Q: The target is UPF0297 protein Lreu_0534 from Limosilactobacillus reuteri: MATNDKTMFFDFGQERQEDIKQTLKTVYESLEEKGYNPINQIVGYLLSGDPAYIPRLNDARNLIRQHERDEIIEELVRSYLKNNGETK

The starting minibinder is: NPLNDPNTPAGAALQARRLFIAAMLALMGLAPIFRDMGVKVSDEEVEEARRTIERKYERDLERAAQQ

A model of the two together, with the target as the first chain:
Amino acid sequence: MATNDKTMFFDFGQERQEDIKQTLKTVYESLEEKGYNPINQIVGYLLSGDPAYIPRLNDARNLIRQHERDEIIEELVRSYLKNNGETK
Amino acid sequence: NPLNDPNTPAGAALQARRLFIAAMLALMGLAPIFRDMGVKVSDEEVEEARRTIERKYERDLERAAQQ
Repeated sequence: MATNDKTMFFDFGQERQEDIKQTLKTVYESLEEKGYNPINQIVGYLLSGDPAYIPRLNDARNLIRQHERDEIIEELVRSYLKNNGETK
Repeated sequence: NPLNDPNTPAGAALQARRLFIAAMLALMGLAPIFRDMGVKVSDEEVEEARRTIERKYERDLERAAQQ
């Protein structure tokens, strides 16, 4: 069941980051389908913790709640820093 | 310490500023994630979101000044 495999630790961390990104994509698409500005609603959820910002369509509300808000914010910061550090 | 108490005008204003900064950072991080995943995020959606965040900040500051 449990493993101390180095590969397991790397896959777990990268898998979580990809899960967050895929969740955000599903949430974006669900919000767009509902006619909201998806960025507004996601930012509102992250800062308030109020799940009402996110619709139930496509299970988006449950999906976004599977991650701690701090984990999502960390991924946003990591993405911003990576994209700005990769400019030429 | 009045800056740490959100029930004071100075504390409420500081809290509003911190929320504004956090919202802007979140906005700036979301766009590249979506673009990397092939989502078309228009400049208009980003601008509308920025204006919404700015308007909330202005309202929060007004509310803090009225305490």

A: Every structure and outcome here is predicted, and none comes from a binding measurement.

Q: Trial 1 makes binder mutations L27F and V39M. L27, in helix 1, touches target I39, while V39, in the loop, rests on target K25 and Y28. What happens?

A: The pair underperforms the start in silico and is dropped. F27 still touches target I39 and M39 adds target E29, but binder E45 loses its hydrogen bond to target Y28. The extra bulk may disturb neighboring contacts, though either mutation could be responsible.

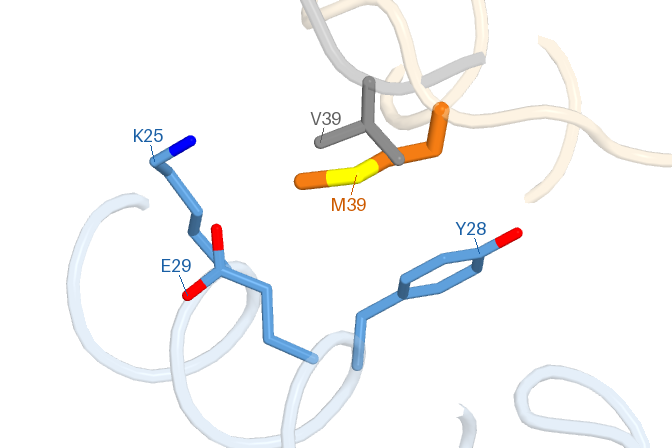
V39M beside target K25, Y28 and E29, with the old side chain gray, the new one orange and target residues blue. Each close-up shows one of several predicted models, with close polar atoms joined by dashes; the discussion ignores those that don't recur across predictions.

Q: Trial 2 combines L25I in helix 1 with K56Q in helix 2. Neither original residue has a consistent target contact. Do they matter?

A: This variant outperforms the start in silico and becomes the current lead. I25 settles against target V77 and Y80, while Q56 finds no lasting partner. Branched isoleucine plausibly fits that hydrophobic patch better, but its effect is not isolated.

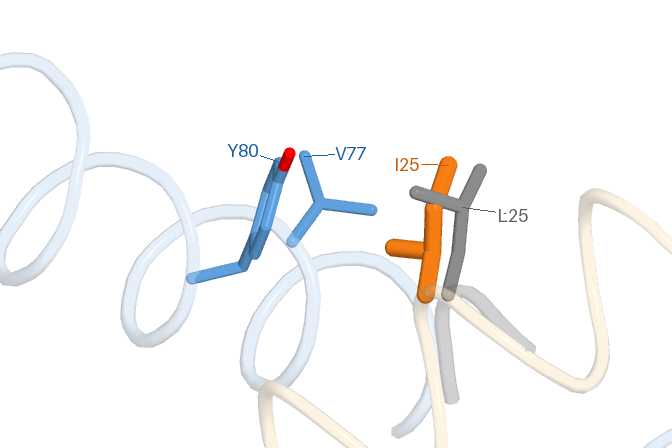
L25I with target V77 and Y80.

Q: What about G29F and A49D in trial 3? G29 makes a backbone hydrogen bond to target S79, and A49 lies against target I39.

A: They underperform by a wide margin in silico and are discarded. No reliable bound arrangement emerges, so there are no new contacts to interpret. A ring replacing glycine could clash, and aspartate could bury a charge against a hydrophobic residue.

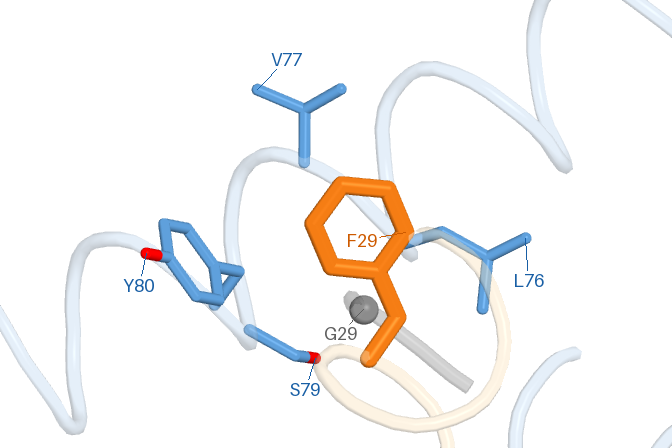
G29F with target L76, V77, S79 and Y80.

Q: Trial 4 is A22T alone, in helix 1, where alanine only grazes target L47. How does it fare?

A: It slightly outperforms the current lead in silico and is kept. T22 now rests against target L47, probably because the larger side chain closes a small gap.

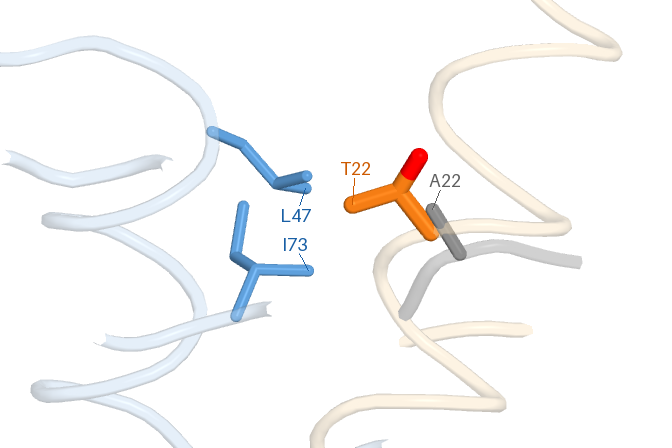
A22T with target L47 and I73.

Q: Trial 5 brings L19I and F34I to helix 1. L19 touches target L47, and F34 sits among target L24, K25, Y28 and I42. What follows?

A: In silico the variant underperforms, so the current lead stays. I19 keeps its contact, but I34 loses target L24 and I42, the binder shifts, and its L30 leaves target I42 and L76. Isoleucine may lack the ring's reach, although L19I could also contribute.

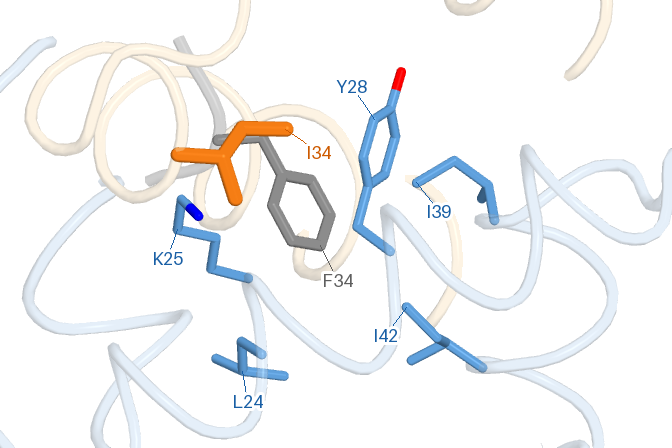
F34I with target L24, K25, Y28, I39 and I42.

Q: And K40P in trial 6? That loop lysine only brushes target Y28.

A: It comes out about level and is not kept. Proline also just skims that tyrosine, which suggests this side chain contributes little to the interface.

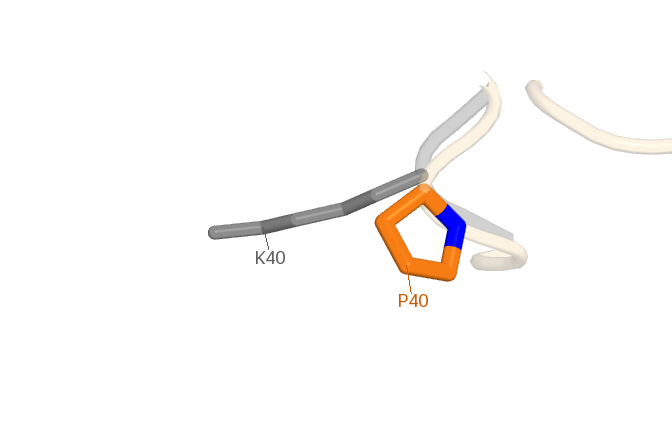
K40P, with no target residue near enough to draw.

Q: Trial 7 is V39L, replacing the loop valine that rests on target K25 and Y28. What is the result?

A: By a slight margin it outperforms the current lead in silico, and it is carried forward. L39 keeps both contacts and extends to target E29. Methionine reaches that residue too, so leucine's shape may count as well as its length.

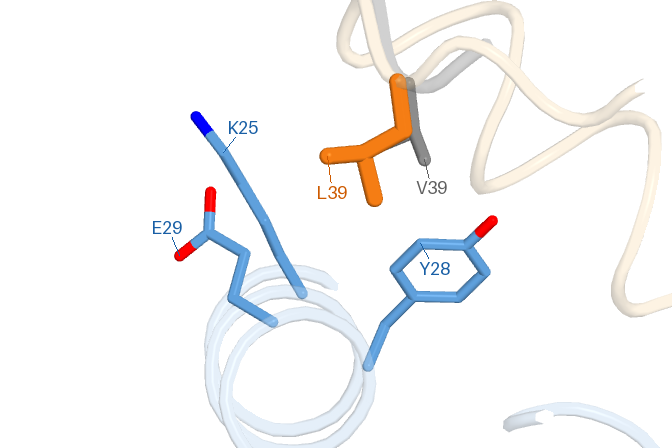
V39L with target K25, Y28 and E29.

Q: Trial 8 pairs P32E with E45Q. P32, in helix 1, touches target N83. E45, in helix 2, leans on and hydrogen-bonds to target Y28, with a backbone hydrogen bond to target N37. Any effect?

A: Essentially none, and neither is adopted. E32 hydrogen-bonds to target N83 and N84, while Q45 gives up target Y28 and nestles against target N37. The gains and losses may cancel.

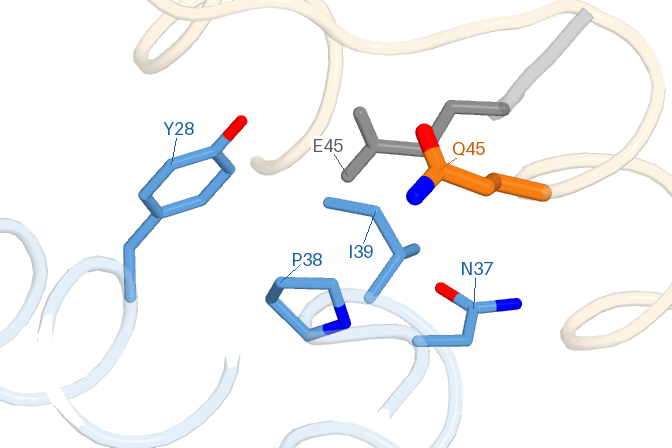
E45Q with target Y28, N37, P38 and I39.

Q: Trial 9 puts E45Q with L39I. The glutamate engages target Y28 and N37, and the leucine target K25, Y28 and E29. How does that compare?

A: It roughly ties with the current lead, which stands. Binder I39 falls short of target E29, while Q45 keeps both hydrogen bonds. The negative charge at position 45 appears dispensable.

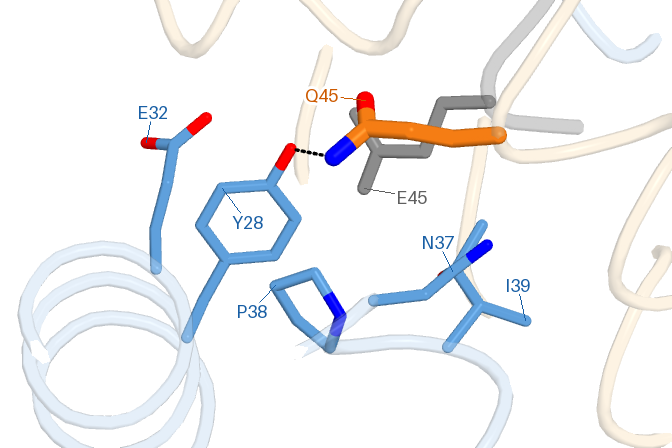
E45Q with target Y28, E32, N37, P38 and I39.

Q: Trial 10 joins L39I, at that same leucine, to D5N, at a loop residue with no regular target partner. What changes?

A: The standing hardly moves, and both are left behind. N5 stays free of the target, and the isoleucine again touches only target K25 and Y28. Reaching target E29 therefore seems to be worth little by itself.

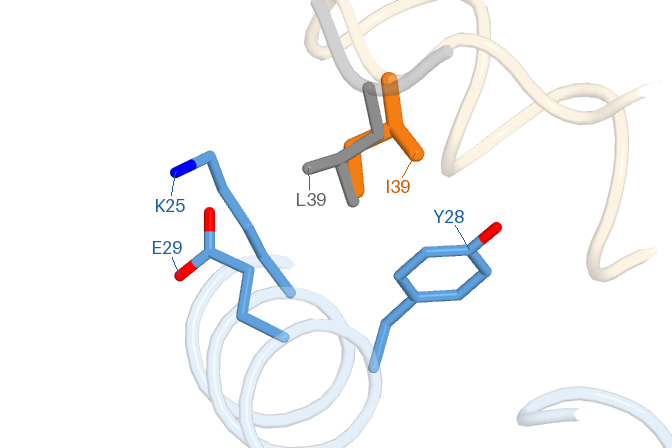
L39I with target K25, Y28 and E29.

Q: In trial 11, F34V replaces the ring contacting target L24, Y28 and I42, and E45L replaces the glutamate bonded to target Y28 and N37. Where does it land?

A: About even, so the current lead remains. V34 retains only target Y28, while L45 lies against target N37, P38 and I39. New hydrophobic packing may offset the missing ring, though the two effects cannot be separated.

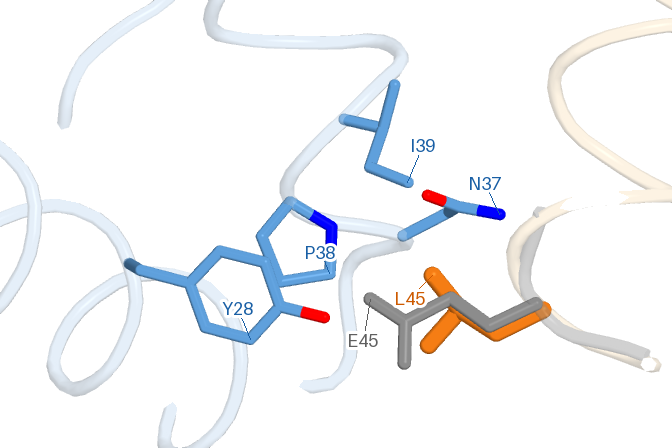
E45L with target Y28, N37, P38 and I39.

Q: Trial 12 combines A23M and E45Q. A23, in helix 1, scarcely reaches target V43 and L47, and E45 has its bonds to target Y28 and N37. What do the predictions say?

A: The combination outperforms the current lead in silico and replaces it. M23 spreads across target L46, L47 and I73, while Q45 holds target N37 but releases Y28. Binder T22 also loses target L47. Since the other E45Q pairings change little, methionine filling a hydrophobic patch is the likelier cause, though no variant isolates it.

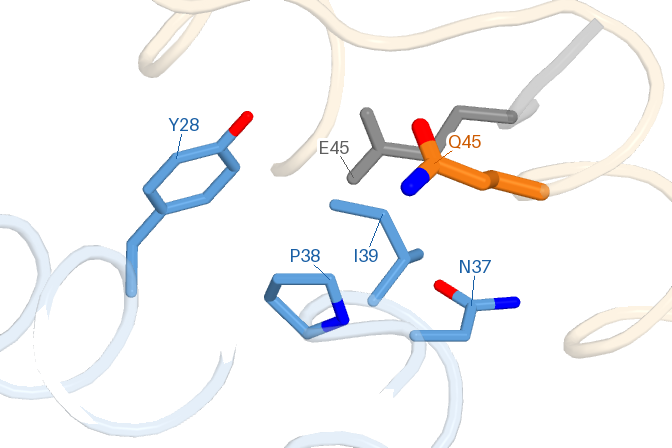
E45Q with target Y28, N37, P38 and I39.

Q: Trial 13 makes V41L and T52E. V41, in the loop, touches target I39, and T52, in helix 2, hydrogen-bonds to target N40. How do they do?

A: Together they underperform heavily in silico and are rejected. L41 still touches target I39, but E52 loses the hydrogen bond and only skirts target N40 and L47. Binder L30 and F34 also lose some packing. A long, charged side chain may fit poorly where threonine sits, or the larger loop residue may displace its neighbors.

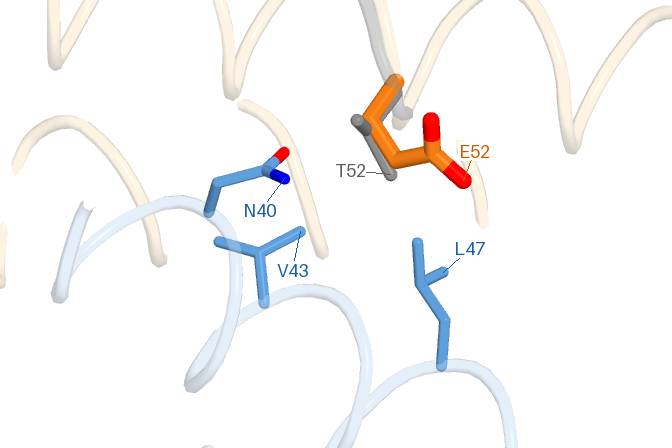
T52E with target N40, V43 and L47.

Q: What of L39W in trial 14? In the current lead, that leucine touches only target Y28.

A: Tryptophan underperforms in silico, so leucine stays. W39 covers target K25, Y28 and E29, but binder K40 loses a backbone hydrogen bond to target Y28. The bulky ring may distort the loop, costing more than its added contacts return.

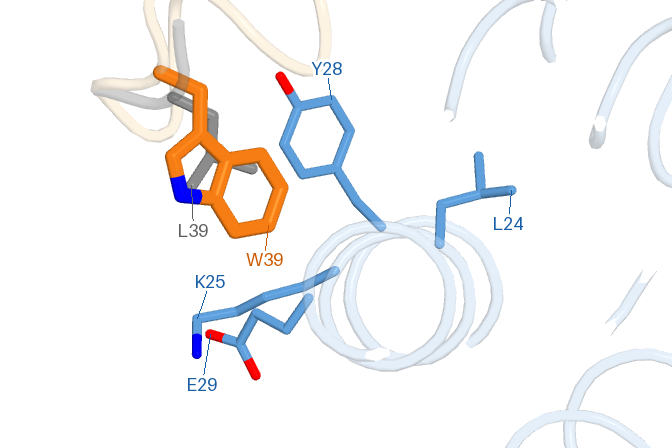
L39W with target L24, K25, Y28 and E29.

Q: Trial 15 is T22L, where threonine now has only glancing contact with target I73 and V77. What comes of it?

A: The result is much the same, and threonine is retained. L22 meets target I73 as binder M23 loses it, so the neighbors may simply trade a contact.

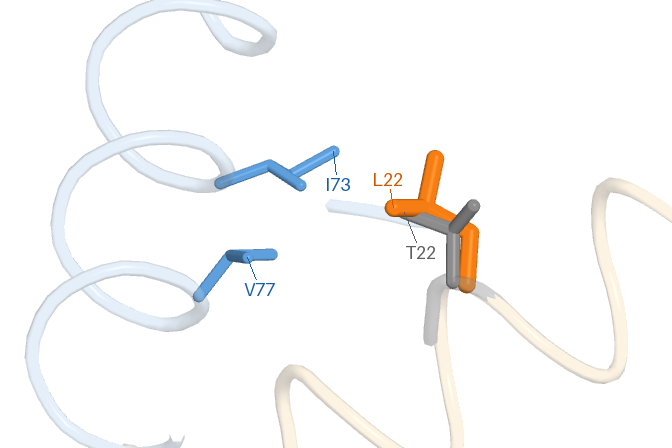
T22L with target I73 and V77.

Q: Which design is best overall?

A: The design from trial 12, which far outperforms the start in silico and has a confidently predicted interface. It carries A22T, A23M, L25I, V39L, E45Q and K56Q: NPLNDPNTPAGAALQARRLFITMMIALMGLAPIFRDMGLKVSDEQVEEARRTIERQYERDLERAAQQ

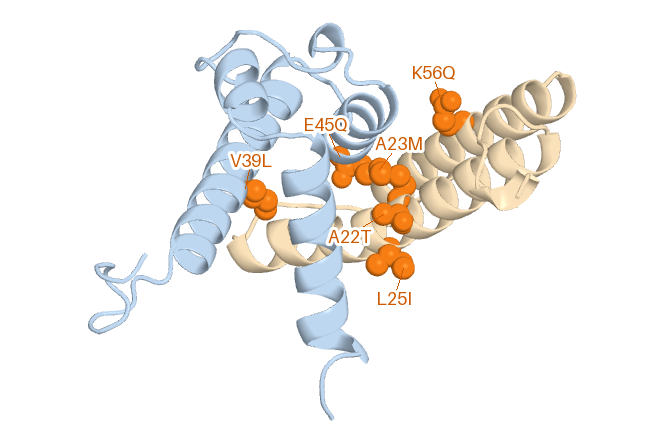
The whole final complex, with the target pale blue, the binder pale orange and side chains that differ from the start as orange spheres.

Q: What does this target want from a binder?

A: The predictions favor a hydrophobic face on helix 1: M23 against target L46, L47 and I73, I25 against target V77 and Y80, and L30 and F34 around target I39 and I42. In the loop, they lean toward a medium aliphatic side chain at position 39, beside target Y28. On helix 2, the favored design has polar Q45, E48 and T52 hydrogen-bonding around target N37 and N40, with position 45 bonding through the backbone and tolerating several side chains.

They disfavor tryptophan at binder position 39. On the weaker evidence of paired mutations, they also argue against bulk at G29, negative charge at A49 or T52, and shrinking F34 without added packing elsewhere.